The starting design is a nanobody set against a HigA family addiction module antidote protein from Pseudomonadota. Residues are numbered sequentially along each chain shown, not by an antibody scheme. Every structure and every change in binding described here comes from computer prediction, and none was measured in the lab.

Target sequence: MAILREALNGMNFDDVALAGELPPVTPGEVLREEFLAPLHMSARALARDINVPPNRITDILNGDRGITAQTALKLAGRFGTSALFWMNLQVAYDLAMAEHEITHAA

Starting design: QVQLQESGGGLVQAGGSLRLSCAKSGRGPHFLAKGWFRQAPGKEREFVAAISLITPSTNYADSVKGRFTILRDKGMNTAYLQMNSLEPEDTAVYYCAANDDNSLRAEDFDFWGQGTQVTVSS

Predicted structure:
């Protein structure tokens, strides 16, 4: 669907974007922005709290590692989410990236 | 306590525009998708539009394609519905809804706001 910029009259563009203008959100971005930042929690502190190597967390935050089921269970316990929240987030991201690669690999 | 809070409703002349907002207030469940539904007097609640908070995906009912645009903020907190070229048949209570599984299907929304009235006069 084509979107006319004038149809967005009165919107604050600093905080609002059209769906097609935003890249898929990585699981690491969600972890950083929605959990660690509001709680003022470091990656090292999280790693300690859930008993994983610190580089497990920093690799997830940097987009270099996905969230596995075991990590999802630990994050759920620490943050009070379901484990399925983290798995759904990872799956949505993986599918979005795969669709983009297939569509634009030519 | 988590609540979905709609705002931006009101009275508008046919052909006019309104923008609805749906914000998450409080701490609690995190959502991966948000949507808009509407219910006119004496009619069933119907799907309007949905947007993923984490991917570029959107879904629109055929009746609003080209007139309504669903948008979101970059921080996963607020969804918007820009409604242009409004017609009297768009008169309804508009509800925000959300889920945590990133589905954009109408039947997969589990959290609901209280609604905001939109009235389009001829």
């Amino acid at each position: 669907m084509a979107i006319l910029r004038e149809a967005l009259n009165g919107m604050n563009f600093d905080d609002v974007a059209l769906a097609g203008e935003l890249p898929p959100v990585t699981p690491g971005e969600v972890l950083r922005e929605e959990f660690l930042a509001p709680l003022h929690m470091s990656a090292r502190a999280l790693a300690r709290d859930i008993n994983v190597p610190p580089n497990r967390i920093t690799d997830i935050l940097n987009g270099d590692r996905g969230i596995t089921a075991q990590t999802a269970l630990k994050l759920a316990g620490r943050f009070g989410t379901s484990a399925l929240f983290w798995m759904n987030l990872q799956v949505a991201y993986d599918l979005a990236m795969a669709e983009h690669e297939i569509t634009h690999a030519a | 306590q988590v609540q979905l809070q709609e705002s931006g409703g009101g009275l508008v002349q046919a052909g006019g525009s309104l923008r609805l907002s749906c914000a998450k207030s409080g701490r609690g469940p995190h959502f991966l998708a948000k949507g808009w539904f509407r219910q006119a007097p004496g009619k069933e609640r119907e799907f309007v539009a949905a947007i993923s908070l984490i991917t570029p995906s959107t879904n629109y009912a055929d009746s609003v394609k080209g007139r309504f645009t669903i948008l979101r903020d970059k921080g996963m907190n607020t969804a918007y519905l820009q409604m242009n070229s409004l017609e009297p048949e768009d008169t309804a209570v508009y509800y925000c809804a959300a889920n945590d599984d990133n589905s954009l299907r109408a039947e997969d929304f589990d959290f609901w706001g209280q609604g905001t009235q939109v009235t389009v006069s001829s």

The nanobody lies side-on, using its framework as well as its loops. Binder L71 rests against target L8, M11, V16 and L18, with binder R19 and Y80 also meeting M11, while the backbones of binder R72 and K74 hydrogen-bond to those of target A17 and D15. In CDR2, I54 makes another backbone pairing, with target V25. In CDR1, H30 and L32 lie against a helical surface around target F85, and from CDR3 the backbone of D100 bonds to target N88. Each trial is compared with the best design so far, called the reference, which at first is the starting design.

Trial 1 makes N102→R in the binder's CDR3, where the asparagine only brushes target A92. The variant comes out behind in the prediction and is dropped. It has no reliable placement on the target, so there are no new contacts to read. A long, charged side chain may be hard to accommodate beside this largely nonpolar stretch of helix.

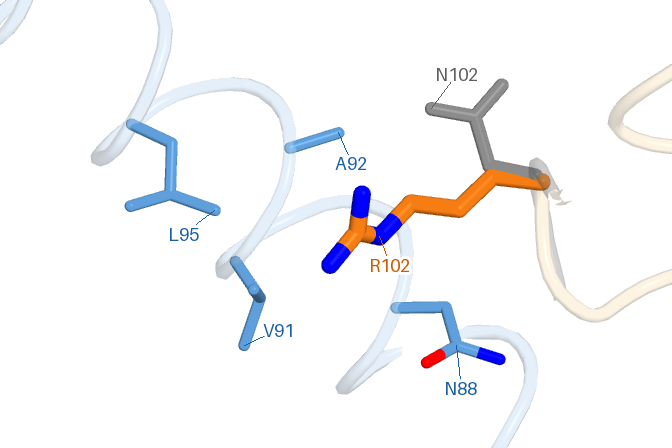
The N102→R substitution near target N88, V91, A92 and L95, with the old side chain in gray, the new one in orange and target residues in blue. The close-ups each come from a single predicted structure, whose polar contacts are dashed; some don't hold up in repeat predictions, and the text doesn't count them.

Trial 2 shortens a CDR2 side chain with I54→V. The isoleucine touches target V25, L89 and A92, and its backbone bonds to V25. This one comes out ahead in the prediction and becomes the reference. Valine keeps the backbone bond and the contacts with V25 and L89 but no longer reaches A92; elsewhere, binder K74 loses its bond to target D15. Lost contacts do not explain a gain, though valine, branched like isoleucine and one carbon smaller, may fit more easily between the target's loop and helix.

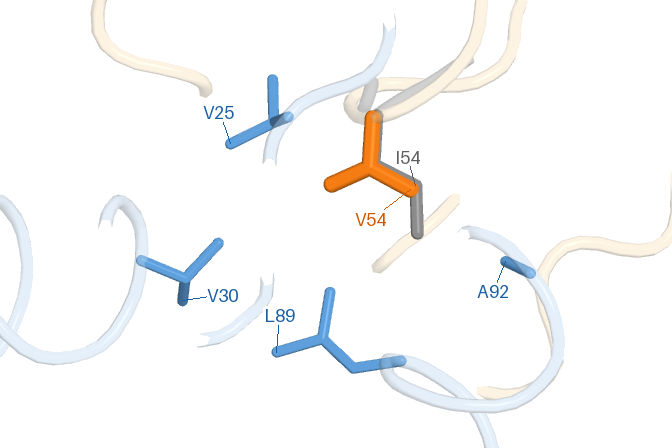
The I54→V substitution among target V25, V30, L89 and A92.

Trial 3 tests L32→R in CDR1, replacing a leucine that sits against target F85, N88 and L89. The prediction puts it far behind, and leucine stays. No dependable binding arrangement emerges. Arginine probably brings too much length, as well as a charge, to a mostly hydrophobic site that leucine already fills.

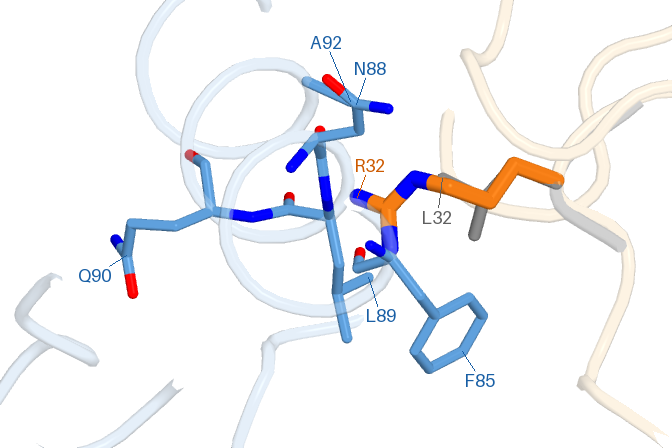
The L32→R variant overlaid on the reference's pose, with target F85, N88, L89 and A92.

Trial 4 introduces P56→W in CDR2, where the proline leans on target P24. The variant falls behind in the prediction and is not kept. Its position on the target is uncertain. Proline both restricts the backbone and takes up little room, and tryptophan gives up both properties, so either the shape of CDR2 or its fit against the target loop may suffer.

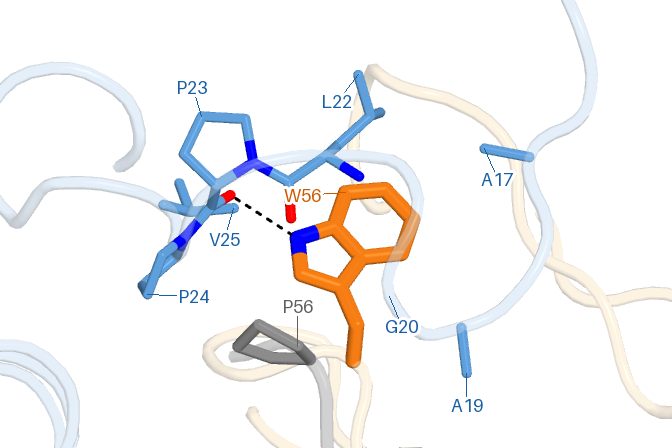
The P56→W substitution beside target A19, G20, L22, P23 and P24.

Trial 5 pairs I51→T with V54→L, both in CDR2. The isoleucine touches target A19, while the valine meets V25 and L89 and holds the backbone bond to V25. Together they come out far behind in the prediction, and neither is carried forward. The complex cannot be modelled with confidence. Threonine makes a hydrophobic position more polar, and leucine moves the branch point and adds back bulk at 54, but the trial cannot say which matters.

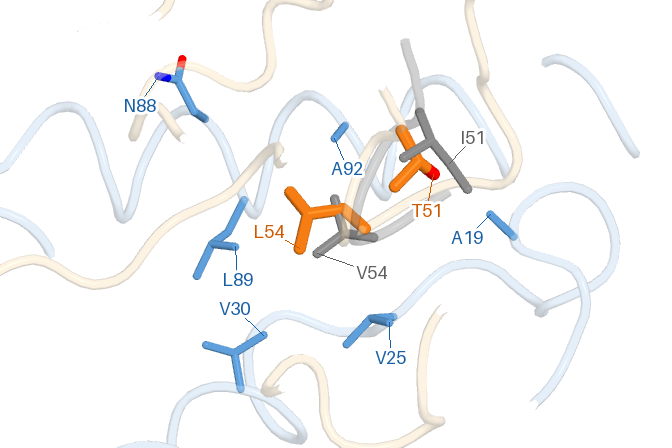
The I51→T and V54→L substitutions with target A19, V25, L89 and A92.

Trial 6 makes D101→S in CDR3, at an aspartate that only grazes target N88. The prediction places the variant ahead, so the reference now carries V54 and S101. Serine touches N88 just as lightly, and the new contact is elsewhere, a hydrogen bond from binder K74 to the backbone of target D14. The local contacts do not account for the gain. Removing a negative charge that has no evident partner may help against this acidic target.

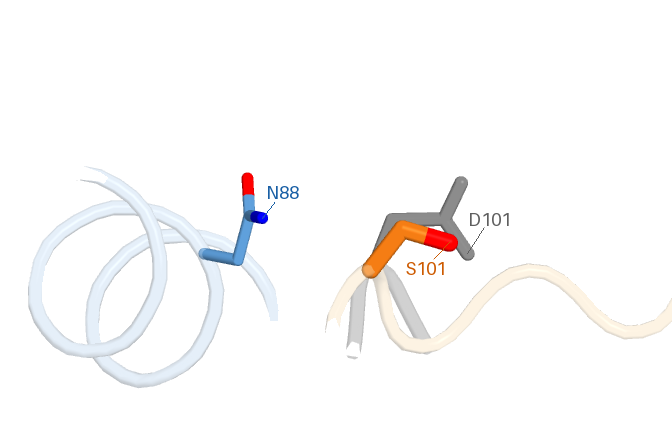
The D101→S substitution next to target N88.

Trial 7 combines L32→F in CDR1 with I51→V in CDR2. The leucine lies against target F85, N88 and L89, and the isoleucine against A19. The pair lands far behind in the prediction and is discarded, with no trustworthy pose to inspect. Both substitutions keep their positions hydrophobic, which suggests that shape matters too. The ring may crowd the helix, or the valine may leave a gap; their effects are not separated.

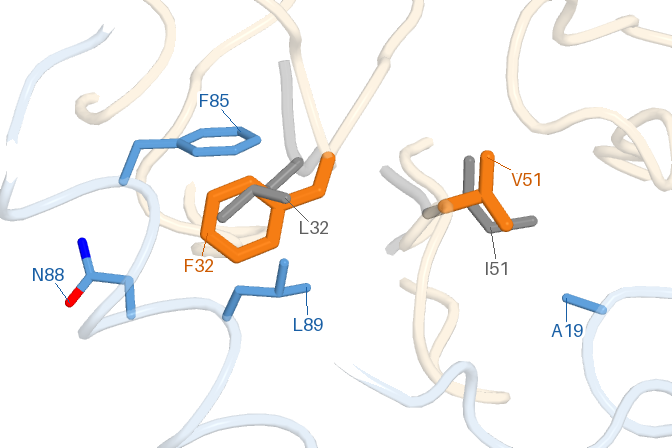
The L32→F and I51→V substitutions with target A19, F85, N88 and L89.

Trial 8 puts a charge into CDR2 with T55→E, where threonine contacts target A92 and A96. It comes out about level in the prediction, and the reference is unchanged. Glutamate rests against target P24 instead of the two alanines, and binder D100 gains a hydrogen bond to target S82. The position seems able to trade one modest contact for another without a net benefit.

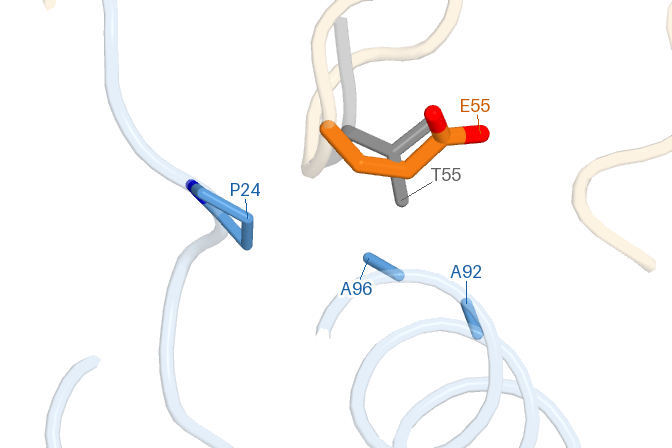
The T55→E substitution with target P24, A92 and A96.

Trial 9 tries H30→D in CDR1, where the histidine ring lies against target F35 and F85. This variant comes out behind in the prediction and is set aside. Aspartate makes only faint contact with F85. The neighboring binder P29 now meets target E34, F35 and F85, and binder T55 loses A92. A short carboxylate is probably a poor replacement for a ring against the phenylalanines, especially with acidic E34 nearby, and the proline apparently does not make up for it.

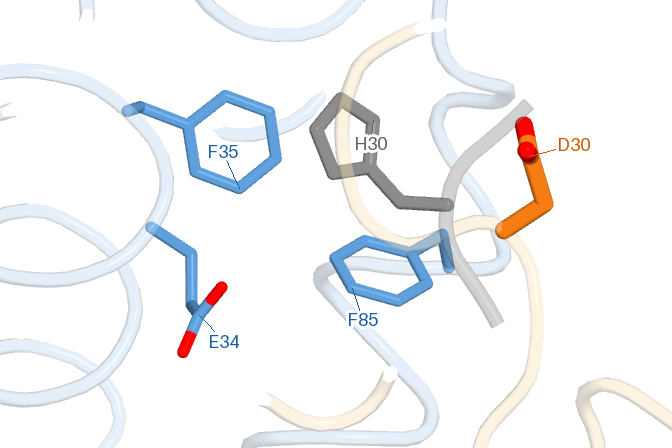
The H30→D substitution with target E34, F35 and F85.

Trial 10 joins S57→Y in CDR2 with S101→K in CDR3. S57 has no consistent contact with the target, and S101 only skims N88. The prediction finds little to choose between variant and reference, so both serines stay. The tyrosine hydrogen-bonds to target E99, while the lysine remains in slight contact with N88. An exposed hydrogen bond competes with water and may be worth little, although the two substitutions could also offset each other.

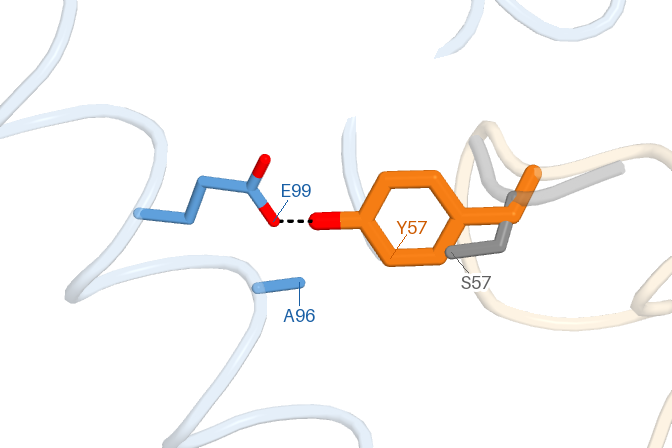
The S57→Y substitution near target A96 and E99.

Trial 11 makes P56→R in CDR2. In the current reference the proline lies lightly along target A19, G20, L22 and P24. Arginine comes out behind in the prediction and is not adopted. It lies against L22 and hydrogen-bonds to the backbone of P23, but its neighbors shift: binder V54 gains target A92 while losing its nonpolar contact with V25, T55 loses A92, and L71 loses L18. The likely reading is that replacing proline disturbs the surrounding hydrophobic fit by more than the new bond repays.

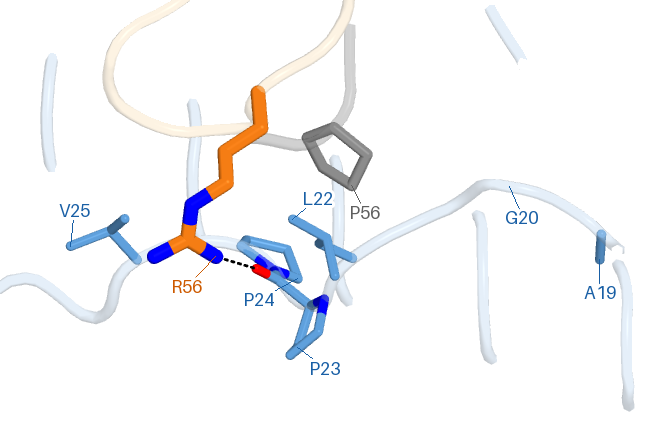
The P56→R substitution along target G20, L22, P23, P24 and V25.

Trial 12 places adjacent aromatics in CDR2 with T55→Y and P56→Y. The threonine touches target A92 and A96, and the proline skirts the loop from A19 to P24. In the prediction the pair finishes behind the reference, which stands. Y55 reaches target L95 and A96 and bonds to E99, Y56 meets P24 and A96, and binder R72 picks up L22. Meanwhile binder L71 loses target V16, and K74 loses its bond to D14. The rings may win their local contacts at the expense of the framework's seating, though neither can be blamed alone.

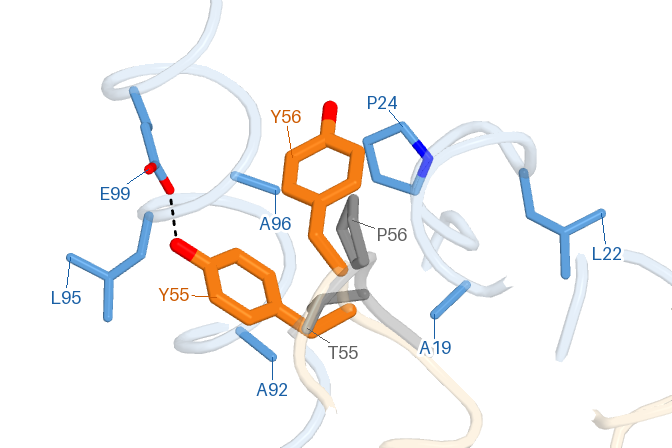
The T55→Y and P56→Y substitutions with target P24, A92, L95, A96 and E99.

Trial 13 couples P56→I in CDR2 with S101→Y in CDR3. Both old residues make only light contact, the proline with target A19, G20, L22 and P24 and the serine with N88. The result is far behind in the prediction, and both substitutions are dropped. The variant finds no convincing position on the target. A setback fits the other replacements of P56, but the tyrosine may contribute to its size.

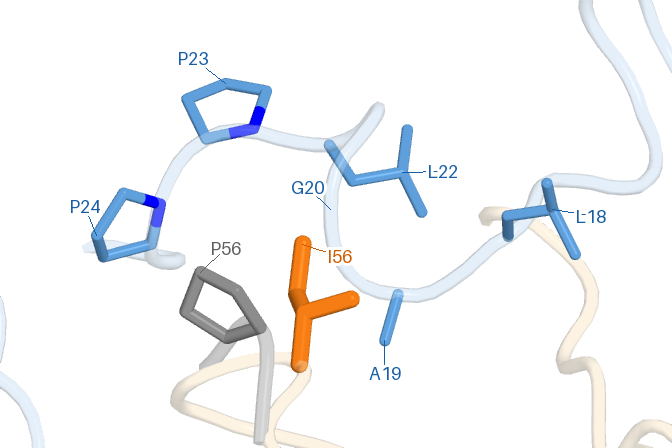
The P56→I substitution, with the variant overlaid on the reference's pose, beside target A19, G20, L22 and P24.

Trial 14 makes CDR2 more hydrophobic through T55→L and S57→F. The threonine sits against target A92 and A96, and the serine has no regular partner. The variant comes out behind in the prediction and goes no further. Leucine contacts P24 and A92, while phenylalanine scarcely reaches A19. Binder R72 gains target L22 and D100 bonds to S82, but K74 loses its bond to D14. The phenylalanine may add nonpolar surface with little to bury it against, although the contacts give no clear cause.

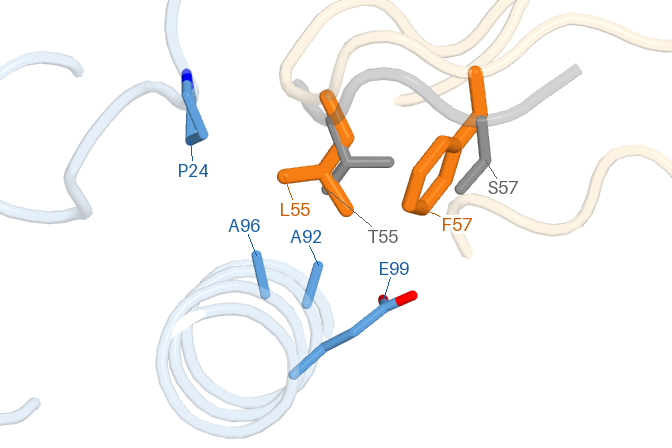
The T55→L and S57→F substitutions with target P24, A92, A96 and E99.

Trial 15 tests L32→Y in CDR1, at the leucine that contacts target F85, N88 and L89. The prediction leaves it far behind, and leucine is retained. The binder cannot be placed with any assurance. Arginine and tyrosine on their own, and phenylalanine in a pair, have now fared alike here, suggesting a site with little room for anything larger than leucine.

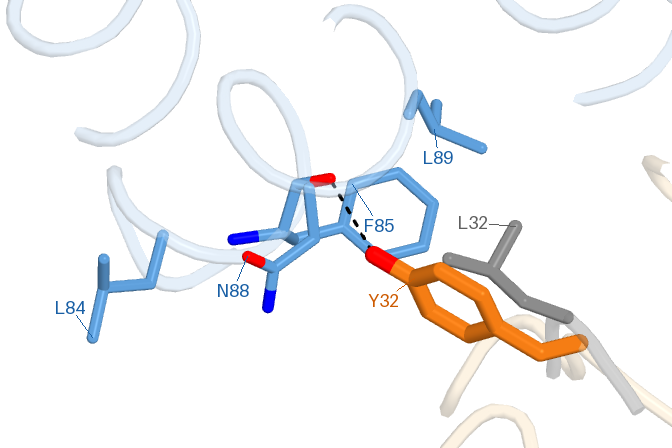
The L32→Y substitution with target L84, F85, N88 and L89.

Trial 16 combines H30→W in CDR1 with D100→E in CDR3. The histidine rests on target F35 and F85, and the aspartate bonds to N88 through its backbone. This pair comes out ahead in the prediction and becomes the reference. Tryptophan keeps both phenylalanines and extends to E34 and T81. Glutamate keeps the N88 bond and adds one to S82, while binder K74 loses its bond to target D14. A broader ring plausibly covers the aromatic patch better, consistent with the setback from aspartate at 30. The longer acid may reach S82 more easily, though D100 also bonded to it in trials 8 and 14 without an overall gain. Neither substitution was tried alone, so the credit belongs to the pair.

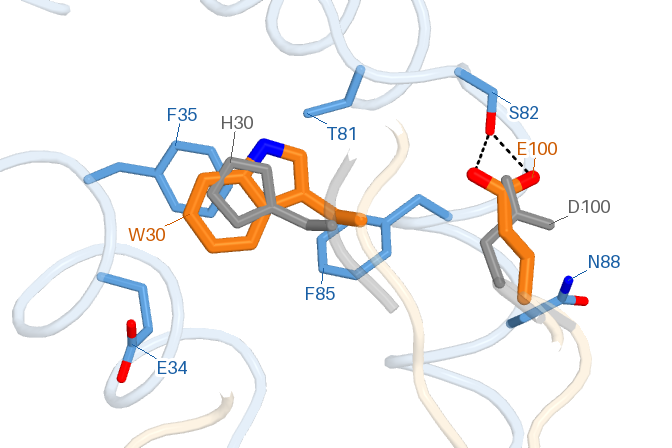
The H30→W and D100→E substitutions with target E34, F35, T81, S82, F85 and N88.

The best design overall is that of trial 16, carrying H30→W, I54→V, D100→E and D101→S. It comes out far ahead of the start in the prediction, and its modelled interface is moderately confident.

Final design: QVQLQESGGGLVQAGGSLRLSCAKSGRGPWFLAKGWFRQAPGKEREFVAAISLVTPSTNYADSVKGRFTILRDKGMNTAYLQMNSLEPEDTAVYYCAANESNSLRAEDFDFWGQGTQVTVSS

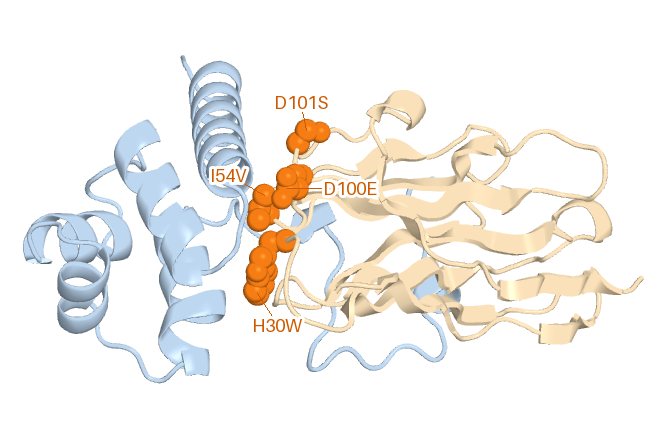
The whole final complex, with the target in pale blue, the binder in pale orange and the side chains that differ from the start as orange spheres.

Against this target, the predictions favor a closely fitted, mostly hydrophobic interface held in register by backbone hydrogen bonds. On the helical side, they favor an aromatic ring at binder 30 over target F35 and F85, leucine at 32 against F85, N88 and L89, and the compact valine at 54 against V25 and L89. Binder I51 and P56 are best left in place beside the target loop, though I51 was changed only in pairs. In CDR3, the preferred combination is glutamate at 100, alongside W30 and bonded to target S82 and N88, with small neutral residues at 101 and 102. The framework also carries the modelled interface, through L71 against target L8, M11, V16 and L18, the R72 backbone bond to A17, and M76 against V30, E34 and F85; these positions were not varied.

The predictions disfavor larger side chains at 32, aspartate at 30, arginine at 102 and every tested replacement of P56. Extra bulk at 55 and 57 brings no predicted gain, even when it adds a hydrogen bond to target E99. A new contact appears worth having only if the surrounding hydrophobic fit survives it.